Researcher: The target is a BrnT family toxin, with this sequence: MLVSSIAGVLNSAAANIYNVYTLRGQMNAVFLYHGQQFTWDLEKAATNLAKHGVAFEHACEVFFDPFVRIEDGGTDEEQREAAIGLTEDWNVLYVIHLMREGETIRIVSARIATAQERRRYEDE

The starting design is a 78-residue minibinder: SLDEKIKDFKERTEKELRKRLDEEEKVLDYIQDAARRFMKELREEGIDVDLEVNQRIYYVGRELLRKIKRIIRELRRQ

Predicted starting complex, target first:
């Protein structure tokens, strides 16, 4: 996929800005959504979409759910957290992410929440 | 007005939820369906469902979820 076509789609009027960088041979997205900066690995985003049917752009939406639940995201990765929350279309997602300096959120994976994860979200 | 539409959405949804107190795990599913239909109604009337409107609907949905789950749990204590 050509980088310029992605940038062109997101450069119109909305609060959203999309840029792509190559670092160490890996392509990364930088996505500004409602004043919050997100990043992710483009290869991981494509794999995640193919496997789980969830675009990372939609995963960003859960961080604007006022009732998002934040949990530990992994046993041995202290910086990883999980967000359980609603997209704008009211799908409950489970989003593994990293909190970076400067308030940047790096999305690692995203999928539909399991019934158990959903119950934790419901119960706060 | 939008305020009146959101109030009506809340009232309609609560009325339907009170008919379905037998499955606590399905309460959020019903609210999801009701919220999606409500957002579609707003858009069909030319009302933009932006972040502010979305968050108001989230607040209503959460209020209903908490209320209905509390009622179900109280009935089960009988």
């Amino acid at each position: 996929m050509l980088v310029s076509s992605i940038a062109g789609v997101l450069n119109s009027a909305a609060a959203n800005i999309y840029n792509v960088y190559t670092l160490r041979g890996q392509m990364n997205a930088v996505f500004l959504y409602h004043g919050q900066q997100f990043t992710w690995d483009l290869e991981k985003a494509a794999t995640n979409l193919a496997k789980h049917g969830v675009a990372f752009e939609h995963a960003c939406e859960v961080f604007f759910d006022p009732f998002v639940r934040i949990e530990d995201g992994g046993t041995d990765e202290e910086q990883r957290e999980a967000a359980i929350g609603l997209t704008e279309d009211w799908n409950v997602l489970y989003v593994i992410h990293l909190m970076r300096e400067g308030e940047t959120i790096r999305i690692v994976s995203a999928r539909i929440a399991t019934a158990q994860e959903r119950r934790r979200y419901e119960d706060e | 007005s939008l305020d009146e539409k959101i109030k009506d959405f809340k009232e309609r949804t609560e009325k339907e939820l009170r008919k379905r107190l037998d499955e606590e795990e399905k309460v959020l599913d019903y609210i999801q369906d009701a919220a999606r239909r409500f957002m579609k109604e707003l858009r069909e009337e030319g009302i933009d469902v932006d972040l502010e409107v979305n968050q108001r609907i989230y607040y209503v949905g959460r209020e209903l979820l908490r209320k209905i789950k509390r009622i179900i749990r109280e009935l089960r204590r009988q």

How does it sit?

Modeller: All structures and binding outcomes here are computed, not measured. The binder engages through helices 2 and 3. Its Ile31, Gln32, Ala35, Arg36, Met39, Ile57 and Tyr58 surround the target's Trp90, while its Asp29 forms a salt bridge with target Arg118. Helix 3 also lies against the target's Phe64, Pro66 and Phe67, then brings positive charges to its Glu122 and Asp123.

Researcher: With that design as the incumbent, what does Asp29Glu/Arg62Leu do?

Modeller: The mutant is predicted to bind far worse. On helix 2, Glu29 keeps the charge but loses the salt bridge to target Arg118. On helix 3, Leu62 still touches target Phe67 but cannot make arginine's hydrogen bonds to the backbone of target Tyr121 and Glu122. Either loss could be responsible.

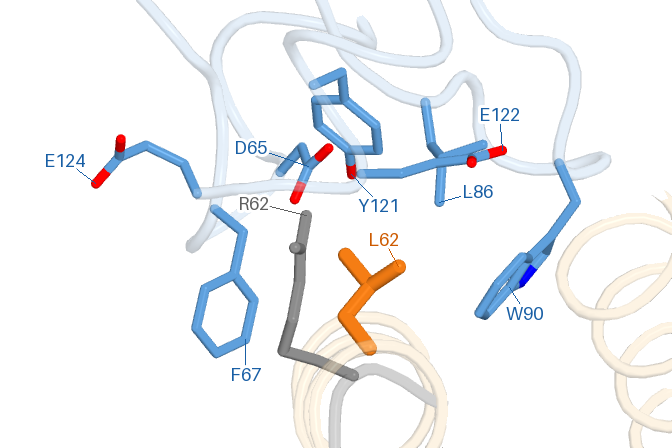
Arg62Leu is shown with the old side chain gray, the new one orange, and target residues, including Phe67, Tyr121 and Glu122, blue. These views use one predicted model apiece and draw its polar contacts as dashes; a bond that most other predictions lack is treated as absent in the text.

Researcher: What about Arg36Gln/Tyr59Phe?

Modeller: Predicted binding is much worse, and no reliable pose emerges. In the incumbent, Arg36 hydrogen-bonds to target Asn91 and the backbone of target Asp89 and Trp90, while Tyr59 rests on target Pro66 and Phe67. Glutamine may be too short for that network, though tyrosine's lost hydroxyl could also matter.

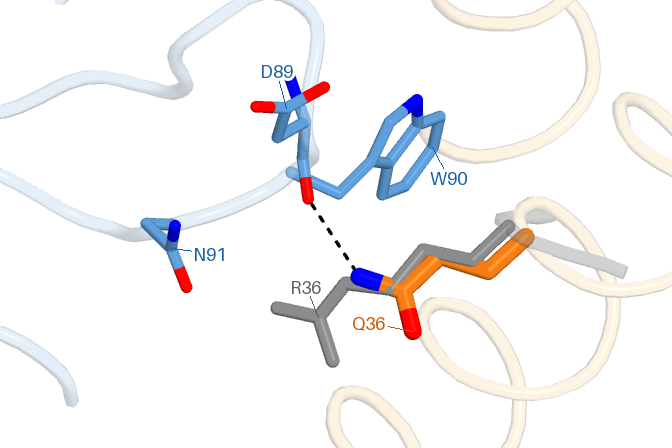
Arg36Gln appears with target Asp89, Trp90 and Asn91.

Researcher: And Ala35Ser/Leu65Ala?

Modeller: This is also expected to bind far worse, with its placement uncertain. Serine adds a polar group where alanine meets target Trp90, and Ala65 lacks most of the side chain that leans on target Glu122. Both plausibly weaken the packing.

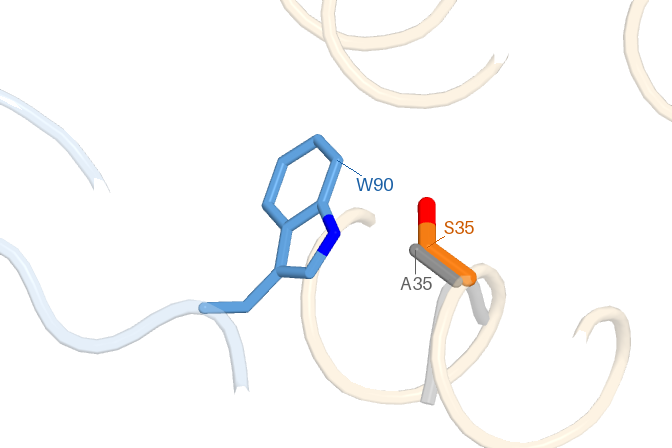
Ala35Ser is shown beside target Trp90.

Researcher: How does Ala35Gly/Tyr58Lys fare?

Modeller: It is predicted to bind better and becomes the incumbent. Gly35 only grazes target Trp90, and the binder's Ile31 and Gln32 stop packing there. Lys58 preserves tyrosine's contacts with target Pro66, Leu86 and Trp90 and its hydrogen bond to the backbone of target Thr87. Binder Asn54 gains a bond to the backbone of target Glu88. Lysine's long, positively tipped chain may suit this greasy patch ringed by acids, but neither edit can be credited alone.

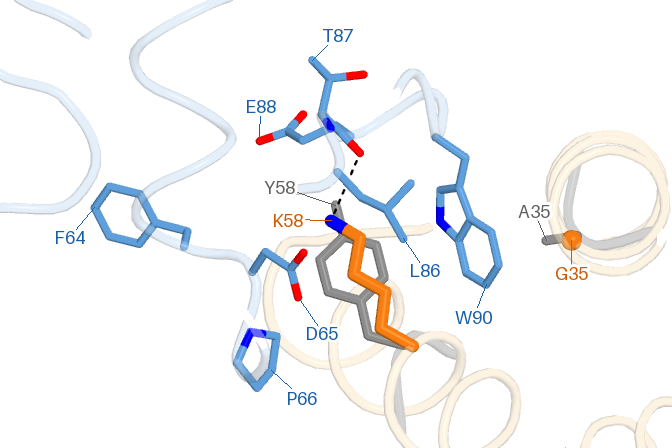
Tyr58Lys and Ala35Gly appear among target residues including Asp65, Pro66, Leu86, Thr87 and Trp90.

Researcher: From there, what happens with Ile31Ala/Gln32Met?

Modeller: Modelled binding gets far worse. Position 31 hardly reaches target Trp90 before or after. Met32 lies against target Leu86 and Trp90 but gives up glutamine's hydrogen bonds to the target's Arg118 and Trp90 backbone. Binder Arg36 also loses bonds to target Asp89 and Asn91. A new salt bridge from binder Arg43 to target Asp89 apparently cannot compensate.

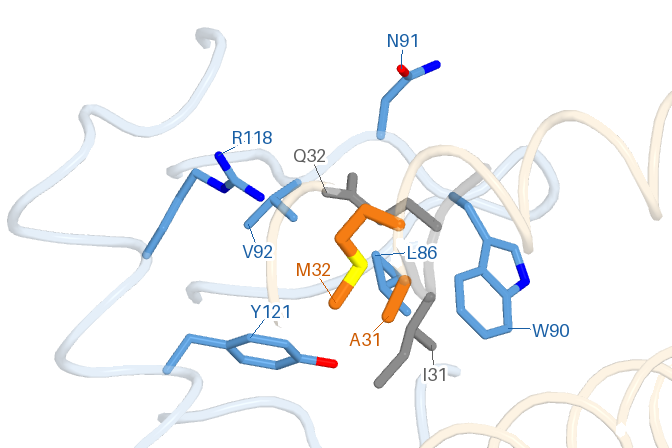
Gln32Met and Ile31Ala are shown with target residues including Leu86, Trp90 and Arg118.

Researcher: What of Ile6Leu/Asp48Glu?

Modeller: This mutant is predicted to bind better, so both edits carry forward. Neither position, in helix 1 and a loop respectively, makes lasting contact with the target before or after, and binder Arg73 loses its salt bridge to target Asp123. The contacts do not explain the gain.

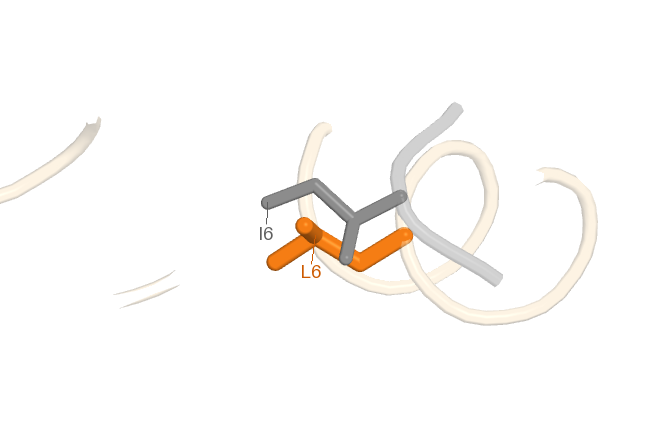
Ile6Leu is shown with no target residue near enough to draw.

Researcher: And Leu51Tyr/Arg62Met?

Modeller: The prediction is for much worse binding. Tyr51 keeps leucine's contacts with target His34 and Phe64. Met62, like leucine earlier, packs but cannot bond to the backbone of target Tyr121 and Glu122, suggesting that this site needs arginine's polar tip. Binder Lys58 also loses its hold on target Pro66 and Thr87.

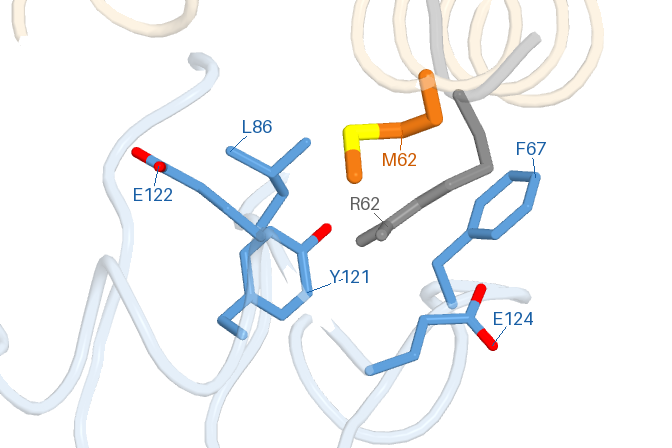
Arg62Met appears with target residues including Phe67, Leu86, Tyr121 and Glu122.

Researcher: How about Arg36Lys/Gln55Leu?

Modeller: It is computed to bind far worse. Lys36 still bonds to target Asn91, but not to the backbone of target Asp89 and Trp90. Leu55 stays against target Pro66 without glutamine's bond to the backbone of target Phe64. Retaining charge and packing seems a poor substitute for those backbone bonds.

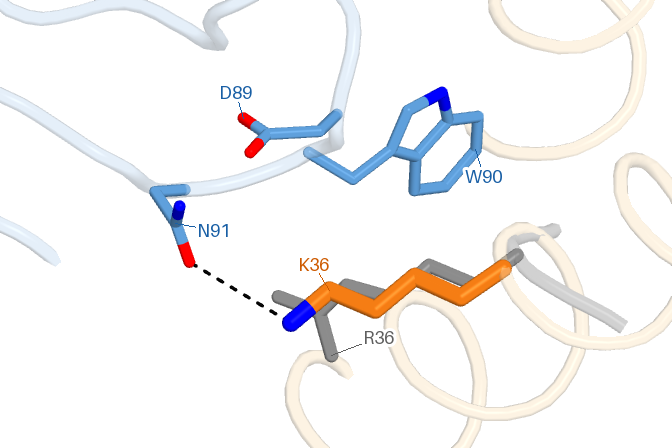
Arg36Lys is shown with target Asp89, Trp90 and Asn91.

Researcher: What does Met39Gln/Leu51Phe give?

Modeller: Much worse predicted binding. Gln39 trades methionine's packing on target Trp90 for a hydrogen bond to the backbone of target Glu88, while binder Asn54 switches from that backbone to the side chain. Phe51 adds contact with target Tyr33. Uncovering the tryptophan or crowding helix 3 might outweigh these additions.

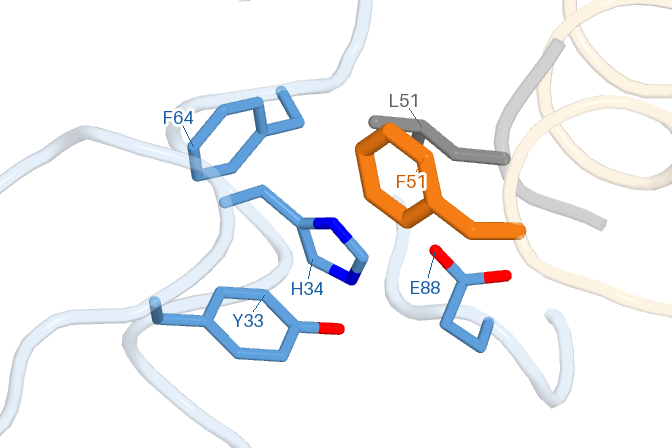
Leu51Phe appears with target Tyr33, His34, Phe64 and Glu88.

Researcher: And the pairing Leu51Phe/Lys69Leu?

Modeller: That too is predicted to bind far worse. Phe51 still meets target His34 and Phe64, but uncharged Leu69 forfeits the salt bridges to target Glu122 and Asp123, a likely cost. Phenylalanine may contribute as well: with each aromatic replacement at 51, binder Gln55 comes away from target Pro66.

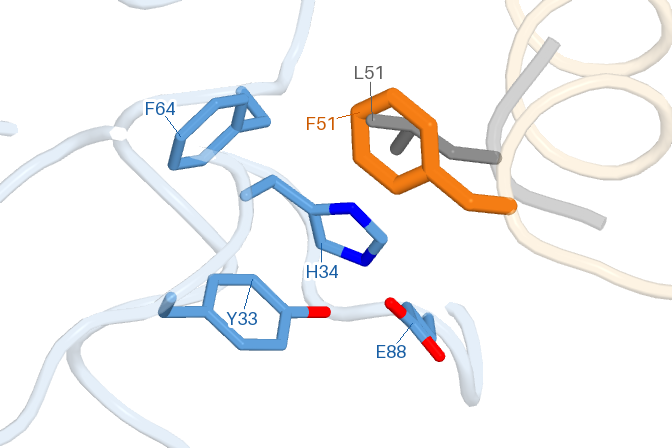
Leu51Phe in this mutant is shown beside target Tyr33, His34, Phe64 and Glu88.

Researcher: What happens with Asp29Thr/Lys58Asn?

Modeller: Binding is expected to be far worse, and the pose is too uncertain to read. Threonine lacks the charge that pairs with target Arg118. Asparagine is probably too short to replace Lys58, which in the incumbent spans target Asp65, Pro66, Leu86 and Trp90.

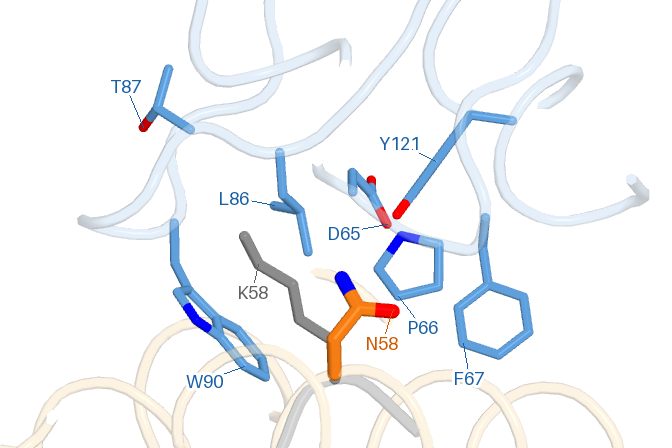
Lys58Asn is laid onto the incumbent's pose, with target residues including Asp65, Pro66, Leu86 and Trp90.

Researcher: And with Gln32Asp/Leu65Met?

Modeller: The mutant is predicted to bind much worse and has no dependable placement. Aspartate might attract target Arg118, but it is shorter than glutamine and cannot donate a hydrogen bond, which may break the link to the target's Trp90 backbone. The effect of Met65, replacing leucine against target Glu122, cannot be separated out.

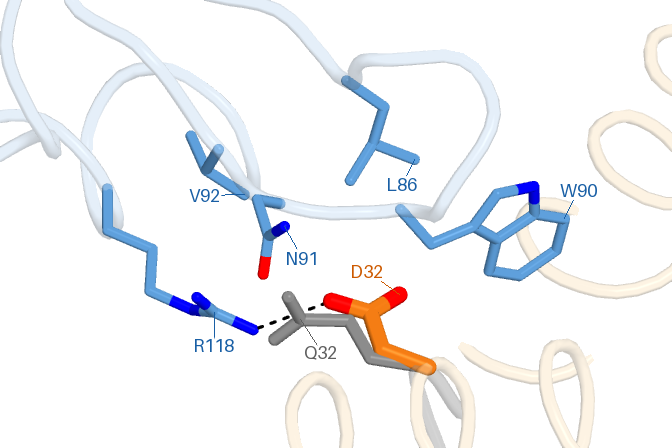
Gln32Asp appears with target residues including Trp90, Asn91 and Arg118.

Researcher: How does Asn54Arg/Leu65Ile do?

Modeller: Computed binding is far worse, again without a trustworthy pose. The incumbent's Asn54 fits against target Glu88 and bonds to its backbone. Arginine may be too large there despite its complementary charge, and isoleucine's branching could disturb the fit against target Glu122.

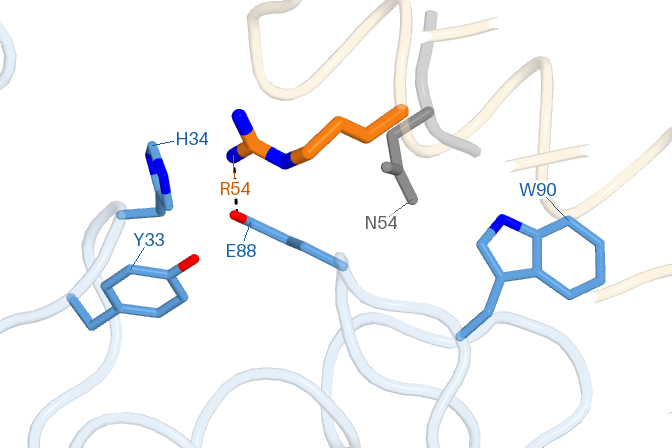
Asn54Arg is shown with target Tyr33, His34, Glu88 and Trp90.

Researcher: What about Arg36Ile/Tyr59His?

Modeller: It is modelled to bind far worse. His59 keeps tyrosine's contacts with target Pro66 and Phe67. Ile36 touches target Trp90 but makes none of arginine's hydrogen bonds, so it seems the likelier cause, consistent with the other replacements at 36.

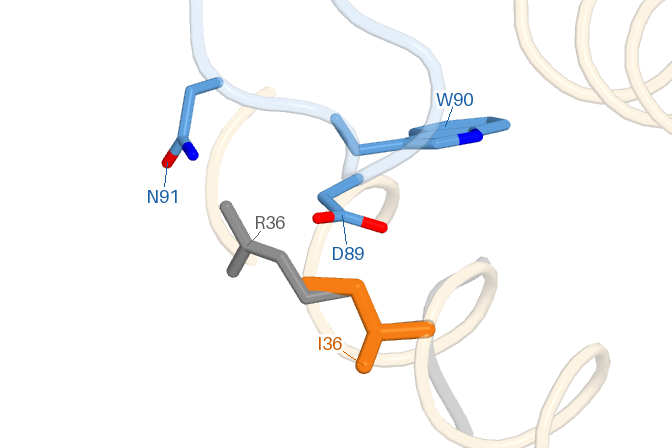
Arg36Ile appears beside target Asp89, Trp90 and Asn91.

Researcher: And Arg20His/Ile57Met?

Modeller: Predicted binding is better, making this the incumbent. Loop position 20 has no lasting target contact either way. Met57 rests on target Trp90 as isoleucine does, while binder Asn54 gains a hydrogen bond to that tryptophan and binder Met39 reaches target Asp89. Flexible methionine may let its neighbours settle, though its effect is not isolated.

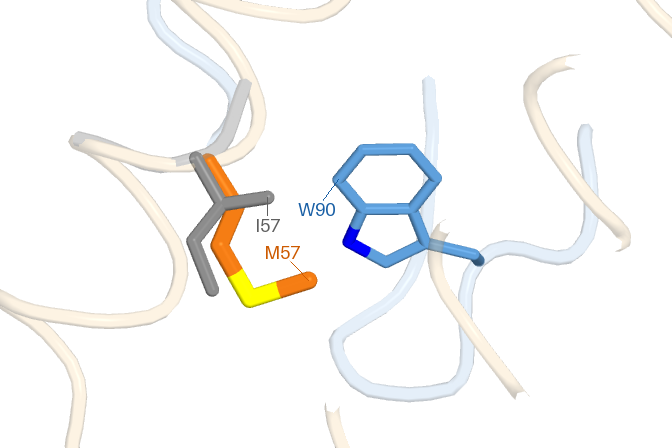
Ile57Met is shown with target Trp90.

Researcher: On that design, what does Asp29Val/Arg62Gln do?

Modeller: It is predicted to bind far worse, and the pose moves. Val29 loses the salt bridge to target Arg118, and binder Gln32 loses its bond to the same residue. Gln62 touches target Phe67 without bonding to the backbone of target Tyr121 and Glu122, so polarity without arginine's reach and charge appears insufficient.

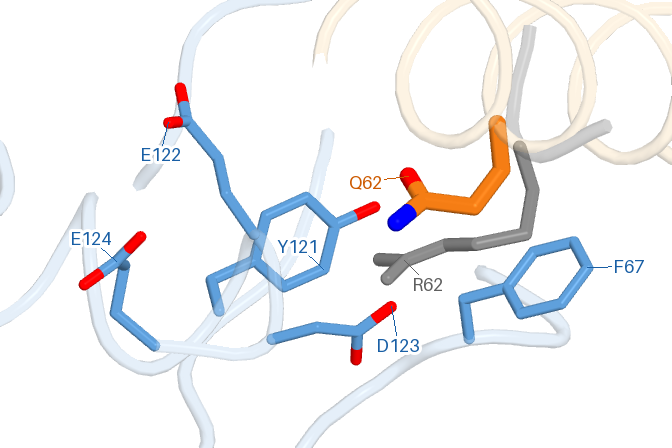
Arg62Gln appears with target residues including Phe67, Tyr121 and Glu122.

Researcher: How about Met57Phe/Leu65Ser?

Modeller: Expected binding is much worse. Phe57 remains on target Trp90, but binder Arg36 stops packing there, and both it and binder Met39 lose contacts with target Asp89. Small Ser65 scarcely reaches target Glu122. A rigid ring disturbing its neighbours, the missing leucine, or both could explain this.

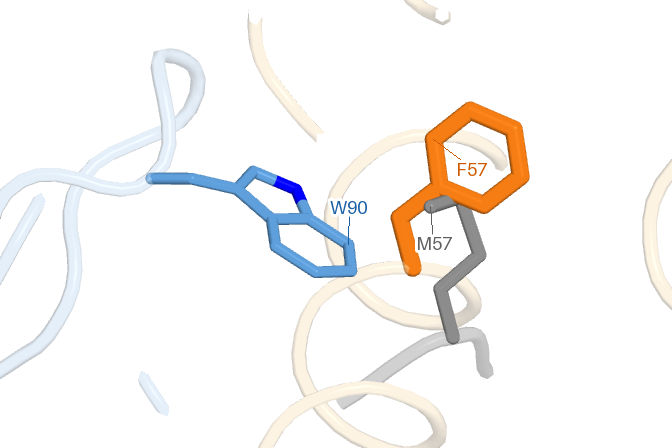
Met57Phe is shown beside target Trp90.

Researcher: What of Gln32Lys/Met39Ile?

Modeller: This mutant is computed to bind far worse. Lys32 lies against target Trp90 but loses glutamine's hydrogen bonds, and its charge may be unwelcome near target Arg118. The shorter Ile39 only brushes target Glu88 and Trp90, whereas methionine packs against target Asp89 and Trp90.

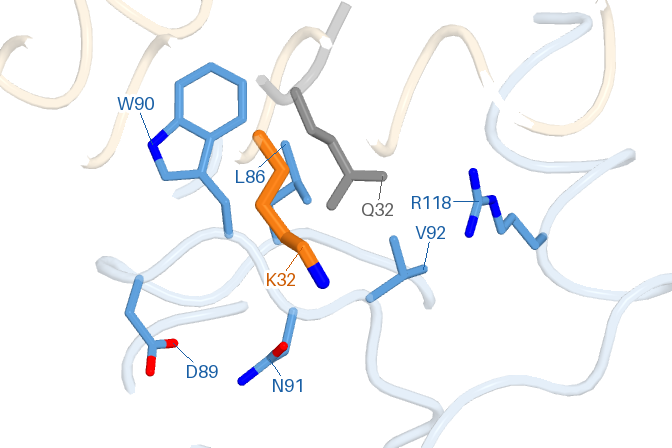
Gln32Lys appears with target residues including Asp89, Trp90 and Arg118.

Researcher: And Leu28Met/Lys58Glu?

Modeller: It is predicted to bind worse. On helix 2, Met28 keeps target Glu122 and gains target Leu86, but leaves target Arg118 and Tyr121. Glu58 still packs broadly, yet loses the bonds to the backbone of target Leu86 and Thr87 and sits near target Asp65, which probably repels it.

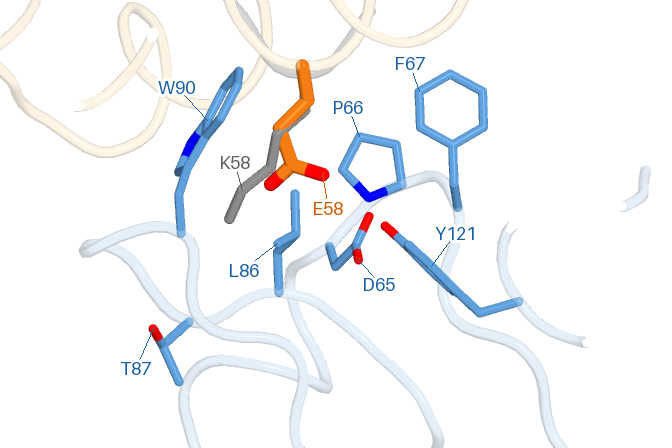
Lys58Glu is shown with target residues including Asp65, Leu86, Thr87 and Trp90.

Researcher: Which design is best overall?

Modeller: The incumbent carrying Ile6Leu/Arg20His/Ala35Gly/Asp48Glu/Ile57Met/Tyr58Lys, which is predicted to bind far better than the start. Its sequence is: SLDEKLKDFKERTEKELRKHLDEEEKVLDYIQDAGRRFMKELREEGIEVDLEVNQRMKYVGRELLRKIKRIIRELRRQ

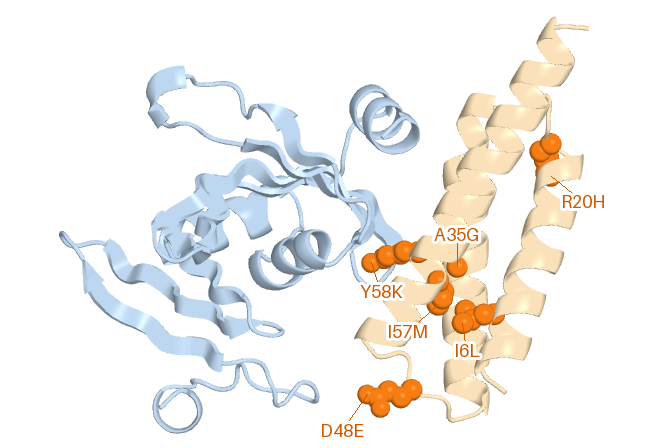
The final complex shows the target in pale blue and the binder in pale orange, with side chains that differ from the start as orange spheres.

Researcher: So what does this target want from a binder?

Modeller: The predictions favor nonpolar packing around the target's Trp90, combined with hydrogen bonds to its backbone. On the binder, that means flexible methionines at 39 and 57, amides at 32, 54 and 55, long arginines at 36 and 62, and lysine at 58. They also favor binder Asp29 opposite target Arg118, binder Lys69 opposite target Glu122 and Asp123, and leucines at binder positions 28, 51 and 65.

Because the edits come in pairs, each preference is an inference. Still, the predictions argue against trading backbone hydrogen bonds for packing, removing the salt bridges at 29 or 69, placing aromatic rings at 51 or 57, shrinking 65, or putting a negative charge at 58.